# Editing a nanobody against a GspG C-terminal domain-containing protein

The target was the type II secretion system protein GspG C-terminal domain-containing protein from Bacteria candidate phyla.

Target sequence: MKKFAIALMLISVLFTFSCTKNKGTSMDFAAIKDAQRTMTKLGNLMEQYYVENESYPLTQEQFEKDIRPYFITYNTENQEVDKWNEMVENVFSGGKIIYTSNDPKKTYFAYGKAKDSNETVVFCRPAMQHDSTNMIATEE

Starting nanobody, the first baseline (numbered sequentially along the chain): QVQLVESGGGLVQAGGSLRLSCAASGFTFSNPFVYWYRQAPGKEREWVAAIFGDESDIEYADSVKGRFTISRDNAKNTVYLQMNSLKPEDTAVYYCYVFDFKIYWGQGTQVTVSA

Predicted starting complex, target first:
């Protein structure tokens, strides 16, 4: 009786909070746009990767290992700086991009949550799946 | 080290014009996303205008549309905000925010519009 009533009170409180959306902020516009740009760059790099390997990365770990070098920058002393972690921390809530693929020879799906007030999901995937039959038939 | 330098702020009467500049020093950005923000005393920071790419995508806040124009000079690594028909409510510190897979903020330039 008391445990059930406590559970109902907790559910009621959670339901009340879930009905309240975060108020937008002026930074929401940039947060979404910067995340979208990052995913556009990622999508382009993924297609370059596919051309070189005839496959997308097989795992989350391979995705991070193989794509990270494209985000290396240089400091004012011309030293190579790996900025992957800093870039994902600045752009995405939780500081990571989630990568998955059911068939790396054909497709992938990658996403992150932007740092806007509602944590808008931003993603990339191939514009067209790579099909070995279509690749042979449409080679041009 | 990377620095963003805003300039062109000042005191102007209502109806006047100013041109703000945001110039990068320390390295050259490659097609950055550039935003202008402003913050009036006691208020939250407010987005004003944005330019993405080579001027193919420009957006303005409703409060400045038709009065402000954002542009860029790639040769000078500089973004401009032309502010015309200025109003007292445009009084604020104006900041540039640059995204090139890292986020950079300028220190701001004061714009004061007297009635």
């Amino acid at each position: 009786m008391k445990k059930f009533a406590i559970a109902l009170m907790l559910i009621s409180v959670l339901f009340t909070f879930s009905c309240t959306k975060n108020k937008g902020t002026s930074m929401d516009f940039a947060a979404i746009k910067d995340a979208q740009r990052t995913m556009t760059k990622l999508g382009n790099l993924m297609e370059q990767y596919y051309v070189e390997n005839e496959s997308y990365p097989l795992t989350q770990e391979q995705f991070e290992k193989d794509i990270r070098p494209y985000f290396i920058t240089y400091n004012t002393e011309n030293q190579e700086v790996d900025k992957w972690n800093e870039m994902v921390e600045n752009v995405f809530s939780g500081g990571k991009i989630i990568y998955t693929s059911n068939d790396p020879k054909k497709t992938y799906f990658a996403y992150g949550k932007a740092k806007d007030s509602n944590e808008t999901v931003v993603f990339c995937r191939p514009a067209m799946q790579h099909d070995s039959t279509n690749m042979i038939a449409t080679e041009e | 080290q990377v620095q963003l330098v805003e300039s062109g702020g000042g005191l102007v009467q209502a109806g006047g014009s100013l041109r703000l500049s945001c110039a990068a020093s320390g390295f050259t950005f490659s097609n950055p996303f550039v935003y202008w923000y402003r913050q009036a005393p006691g208020k939250e920071r407010e987005w004003v205008a944005a330019i993405f790419g080579d001027e193919s995508d420009i957006e303005y806040a409703d409060s400045v549309k038709g009065r402000f124009t954002i542009s860029r000079d790639n040769a000078k690594n500089t973004v401009y905000l032309q502010m015309n028909s200025l109003k007292p409510e445009d009084t604020a510190v104006y900041y540039c925010y640059v995204f090139d897979f890292k986020i950079y903020w300028g220190q701001g330039t004061q714009v004061t519009v007297s009635a």

All structures and binding effects here were computed rather than measured.

## 1. N31A

Engineered into the baseline, N31A was predicted to loosen binding greatly and was dropped. Binder Asn31, in CDR1, hydrogen-bonded through its backbone to target Arg37. Alanine kept that bond, and binder Phe101 even gained packing against target Met87. These contacts did not explain the loss, though asparagine may have helped shape the loop.

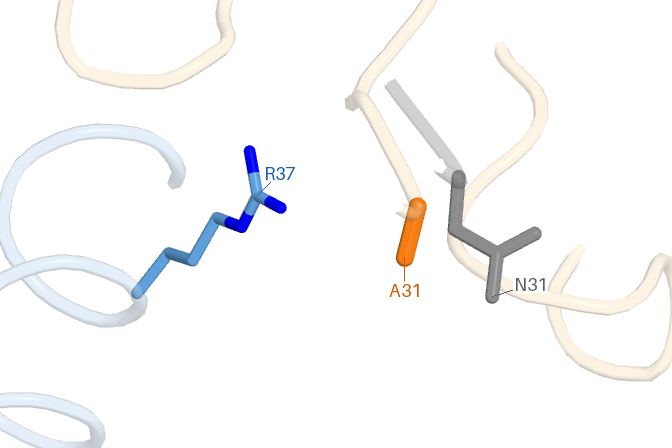
N31A beside target Arg37, with the old side chain gray, the new one orange and target residues blue. Throughout, dashed lines are the polar contacts of just the one model drawn; the description keeps to bonds found in a majority of the models.

## 2. F33R

The predicted effect of F33R was much weaker binding, so the baseline stood. Binder Phe33, in CDR1, lay against target Lys33 and Arg37, whose long side chains can cushion an aromatic ring. The mutant could not be placed reliably on the target. Arginine probably cost that ring packing while bringing positive charge to an already positive patch.

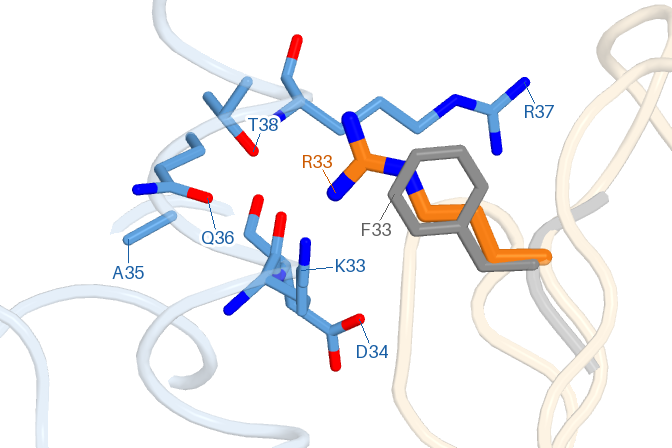
F33R superimposed on the baseline pose, with target residues Lys33 through Thr38.

## 3. F99H

Once F99H was introduced, the nanobody became a far weaker predicted binder, and the edit was discarded. In CDR3, Phe99 packed against target Asp34, Arg37 and Val91, and its backbone hydrogen-bonded to Arg37. No dependable binding mode emerged with histidine, whose smaller, more polar ring may have filled this site poorly.

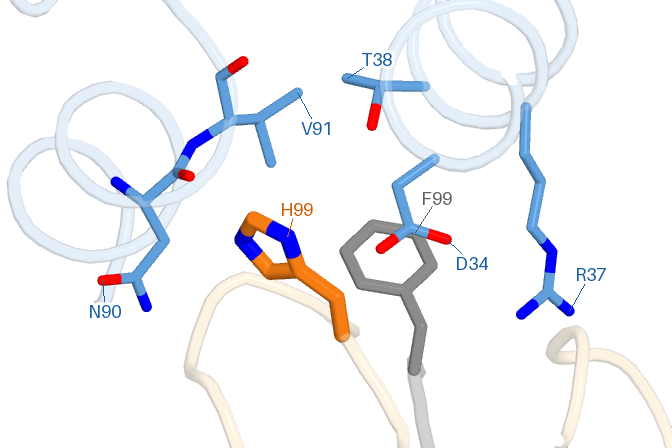
F99H overlaid on the baseline pose, near target Asp34, Arg37 and Val91.

## 4. F33Y

Built into the baseline, F33Y sharply loosened modelled binding and was rejected. Tyrosine preserved the ring that had rested on target Lys33 and Arg37, adding only a hydroxyl, yet the mutant's placement was uncertain. Aromatic character alone seemed insufficient, perhaps because the ring's tip had no room or partner for a polar group.

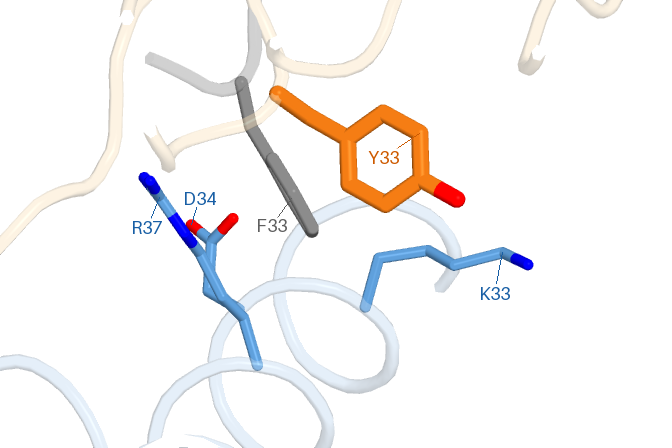
F33Y superimposed on the baseline pose, with target Lys33, Asp34 and Arg37.

## 5. F52L

The expected effect of F52L was stronger binding, and this mutant became the baseline. Binder Phe52, in CDR2, had packed against target Phe29 and Lys33, whereas leucine retained only Lys33. Elsewhere, binder Phe27 gained packing against target Tyr74, and binder Glu59 lost its salt bridge to target Lys33.

These trades did not clearly account for the gain. A smaller, flexible hydrophobic side chain may have let the nanobody settle more comfortably.

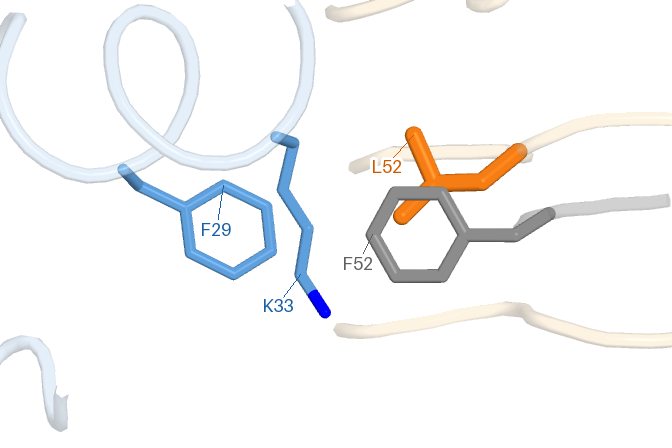
F52L beside target Phe29 and Lys33.

## 6. N31Y

With N31Y introduced, the nanobody became a much weaker predicted binder, so Asn31 stayed. The backbone bond to target Arg37 survived, but other contacts shifted. Binder Thr28 gained a hydrogen bond to target Lys83, and binder Phe29 packed against target Arg37 and Lys41. Meanwhile, binder Phe27 left target Tyr74, and binder Phe101 left target Arg37 and Thr38.

Since both a small and a large replacement fared badly, asparagine itself may have supported a favorable CDR1 shape.

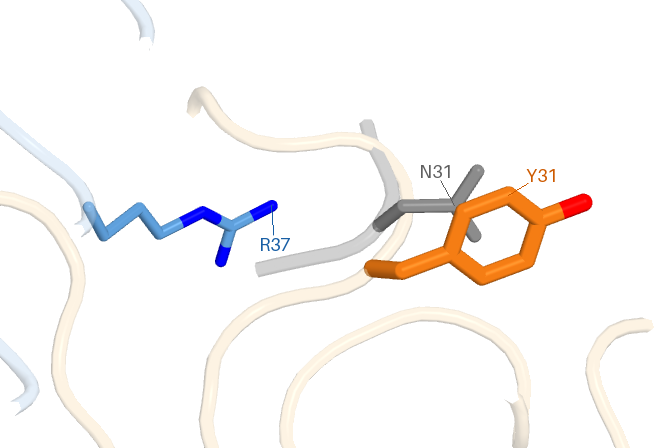
N31Y beside target Arg37.

## 7. L52I

Engineered into the baseline, L52I loosened predicted binding, and leucine was retained. Both side chains packed against target Lys33, but the mutant lost the contact between binder Phe27 and target Tyr74. Isoleucine matches leucine in size but branches closer to the backbone, so shape probably mattered here as well as bulk.

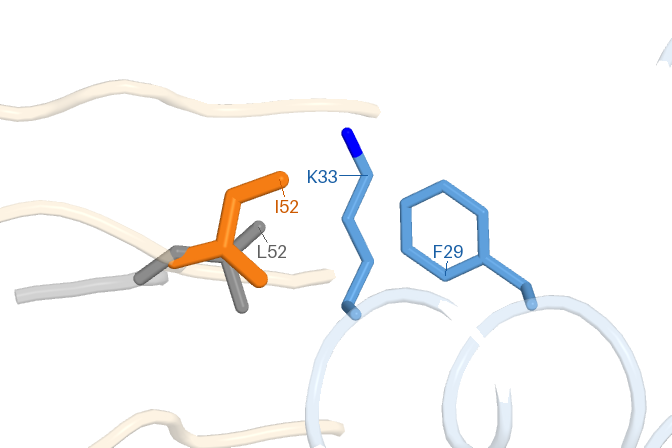
L52I beside target Phe29 and Lys33.

## 8. Y104R

The computed effect of Y104R was far weaker binding, and the edit was set aside. Binder Tyr104, in CDR3, only grazed target Lys83, yet the mutant had no reliable bound arrangement. So slight a contact explained little. Arginine may have repelled the lysine, or tyrosine may have braced the nanobody's own loop.

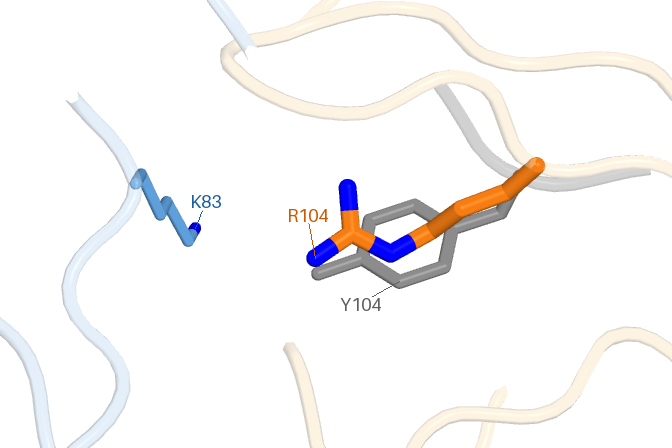
Y104R overlaid on the baseline pose, near target Lys83.

## 9. F101D

Once F101D was introduced, the nanobody was expected to bind far more weakly, leaving the baseline unchanged. In CDR3, Phe101 nestled among target Arg37, Thr38, Lys41, Phe71 and Met87. With aspartate, the complex could not be modelled with confidence. Although the neighboring arginine and lysine might seem to invite an acid, a short, charged side chain probably could not replace the ring's broad nonpolar packing.

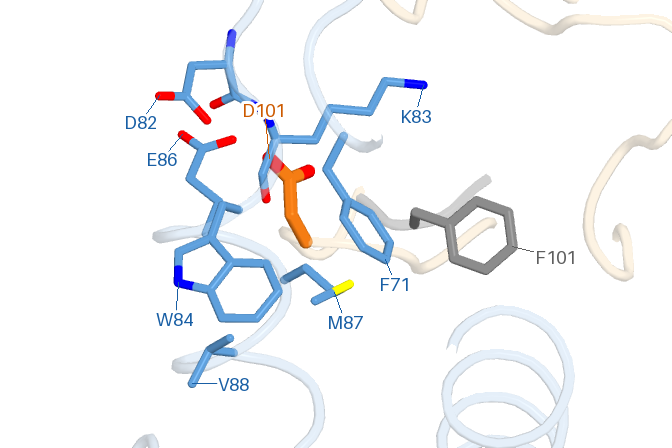
F101D superimposed on the baseline pose, near target Phe71, Lys83, Glu86 and Met87.

## 10. Y35F

Placed in the baseline, Y35F greatly loosened predicted binding and was not kept. Binder Tyr35, in CDR1, packed against target Phe29 and Ala30 and hydrogen-bonded to Asp34. Phenylalanine removed only the hydroxyl, yet left the binding mode unresolved. That suggested the bond to Asp34 was an anchor, since a carboxylate covered by a binder generally needs hydrogen-bond donors.

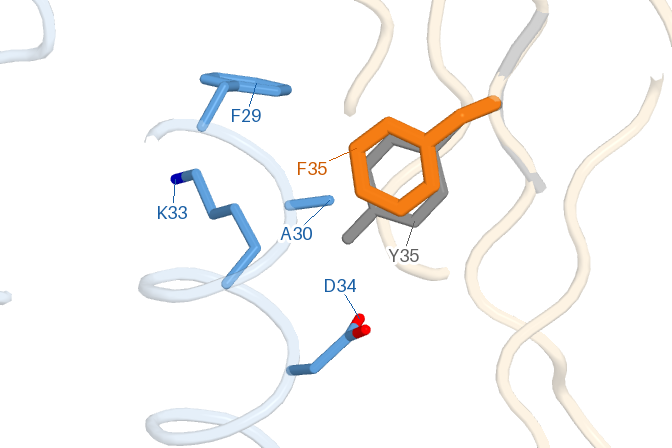
Y35F overlaid on the baseline pose, with target Phe29, Ala30, Lys33 and Asp34.

## 11. F33T

The modelled effect of F33T was much weaker binding, so Phe33 remained. Threonine exchanged the ring's packing on target Lys33 and Arg37 for a hydrogen bond to Arg37. Binder Tyr35 picked up contact with target Lys33, but binder Phe101 lost target Arg37 and Thr38, and binder Phe27 lost target Tyr74. The new bond apparently could not compensate for a nonpolar ring that may also have steadied neighboring contacts.

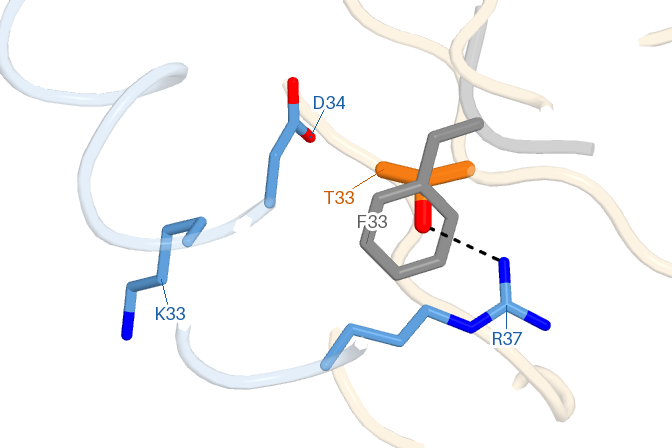
F33T beside target Lys33, Asp34 and Arg37.

## 12. F99L

With F99L in place, the nanobody became a far weaker predicted binder, and the edit was dropped. Binder Phe99 had lain against target Asp34, Arg37 and Val91, whereas the mutant found no convincing orientation. Leucine kept hydrophobicity and histidine had kept a ring, so this site probably required both, in a side chain of phenylalanine's size.

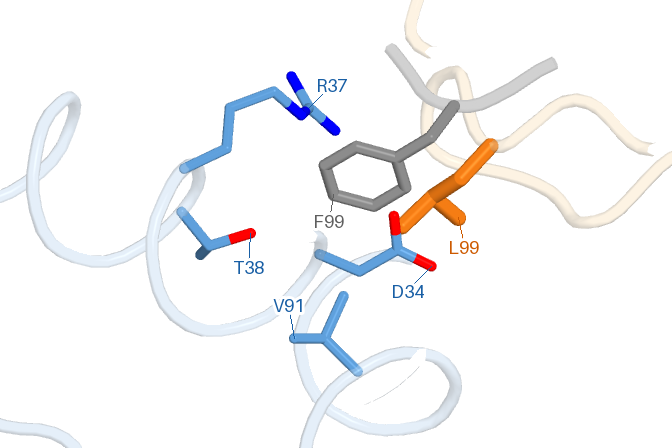
F99L beside target Asp34, Arg37, Thr38 and Val91.

## 13. F27V

Engineered into the baseline, F27V was predicted to tighten binding and was carried forward alongside F52L. Binder Phe27, in CDR1, had packed against target Thr73, Tyr74 and Asn75, while valine merely brushed Thr76. Reduced contact did not itself explain the improvement. The bulky ring may have crowded this edge of the interface, with valine letting the loop sit more easily.

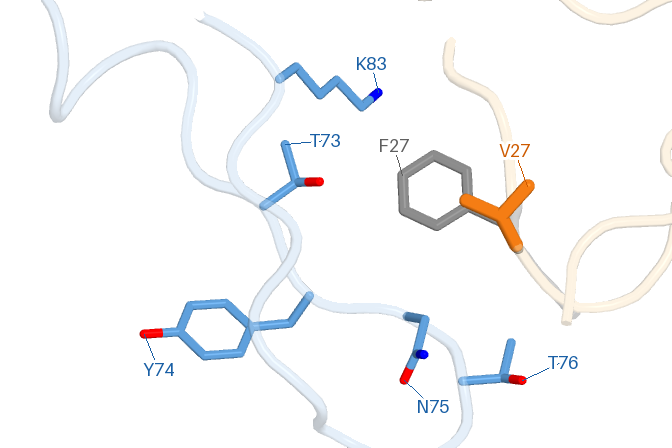
F27V near target Thr73, Tyr74, Asn75, Thr76 and Lys83.

## 14. Y97L

The expected effect of Y97L was much weaker binding, and the baseline was kept. Binder Tyr97, in CDR3, packed against target Met27 and Ala30 and, like binder Tyr35, hydrogen-bonded to target Asp34. The mutant yielded no trustworthy model of the complex. Leucine removed both ring and hydroxyl, so lost packing, the lost bond or both could have been responsible.

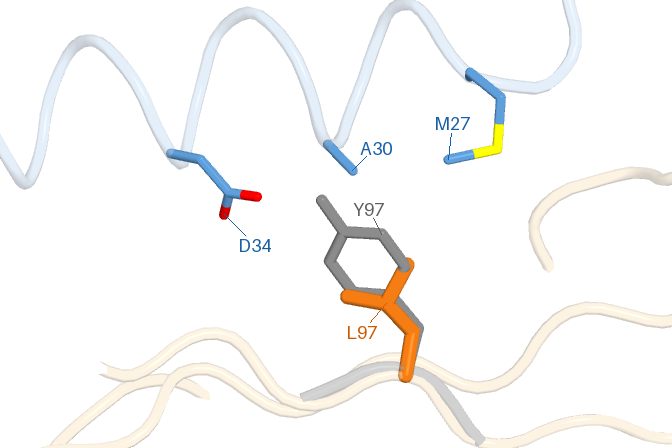
Y97L superimposed on the baseline pose, with target Met27, Ala30 and Asp34.

## 15. F33E

Once F33E was introduced, the nanobody became a much weaker binder in the prediction, and the edit was rejected. Glutamate might have paired with target Lys33 or Arg37, where the ring had packed, but no well-defined complex emerged. With arginine, tyrosine and threonine also faring badly, this position appeared to favor a wholly nonpolar ring, even over a complementary charge.

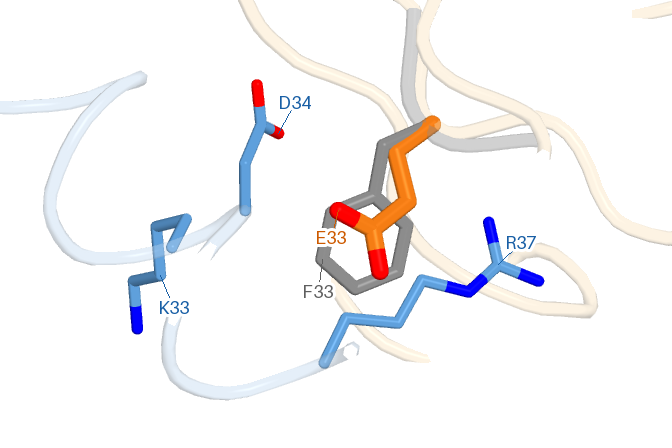
F33E overlaid on the baseline pose, with target Lys33, Asp34 and Arg37.

## 16. F101Y

Added to the baseline, F101Y loosened computed binding substantially and was discarded. Binder Phe101 had packed against target Arg37, Thr38, Lys41, Phe71 and Met87. Tyrosine instead lay against target Lys83 and Glu86, hydrogen-bonding to the latter, while binder Asp100 lost its backbone bond to Lys83. The hydroxyl seemed to draw the ring out of its niche. Together with the aspartate mutant, this suggested a poor tolerance for polar groups here.

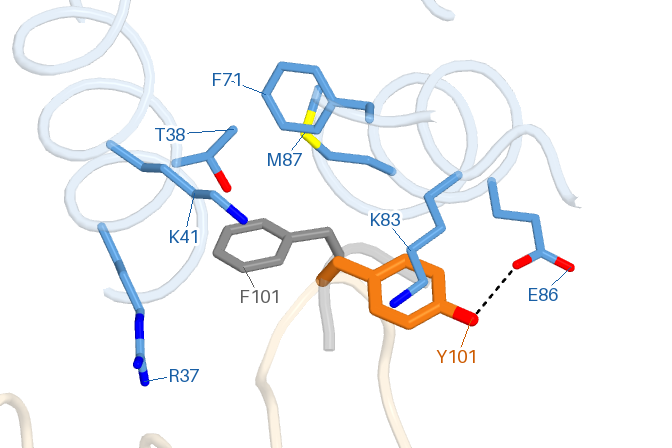
F101Y with target Arg37, Thr38, Lys41, Phe71, Lys83, Glu86 and Met87.

## The final design and the target's preferences

The best design was F27V/F52L, predicted to bind far better than the starting nanobody, with a confidently modelled interface.

Final sequence: QVQLVESGGGLVQAGGSLRLSCAASGVTFSNPFVYWYRQAPGKEREWVAAILGDESDIEYADSVKGRFTISRDNAKNTVYLQMNSLKPEDTAVYYCYVFDFKIYWGQGTQVTVSA

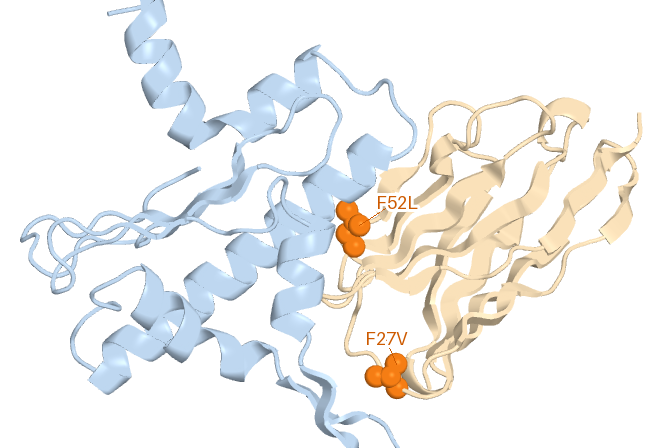
The whole final complex, with the target pale blue, the binder pale orange and the side chains that differ from the start as orange spheres.

The predictions favored a core of aromatic side chains against the target's helices. Binder Phe33 covered target Lys33 and Arg37, binder Phe99 met target Asp34, Arg37 and Val91, and binder Phe101 reached from target Arg37 to Phe71 and Met87. Each did best as phenylalanine among the residues tried. Binder positions 35 and 97 favored tyrosine, whose hydroxyls bonded to target Asp34.

Other contacts supported this core, though their importance went untested. Binder Asp100 and Lys102 formed salt bridges with target Lys83 and Glu86, respectively, while framework Tyr37, Trp47 and Trp105 covered the patch around target Met27 and Phe29.

The predicted gains came from smaller hydrophobic residues outside the core: valine at binder position 27 and leucine, in preference to isoleucine, at 52. In the final model, Leu52 touched both target Phe29 and Lys33.

The predictions argued against shrinking the core rings, placing charged or polar groups at the core phenylalanine positions, or removing the hydroxyls facing target Asp34. They also favored keeping binder Asn31 and Tyr104, whose replacements were costly despite their modest direct contacts.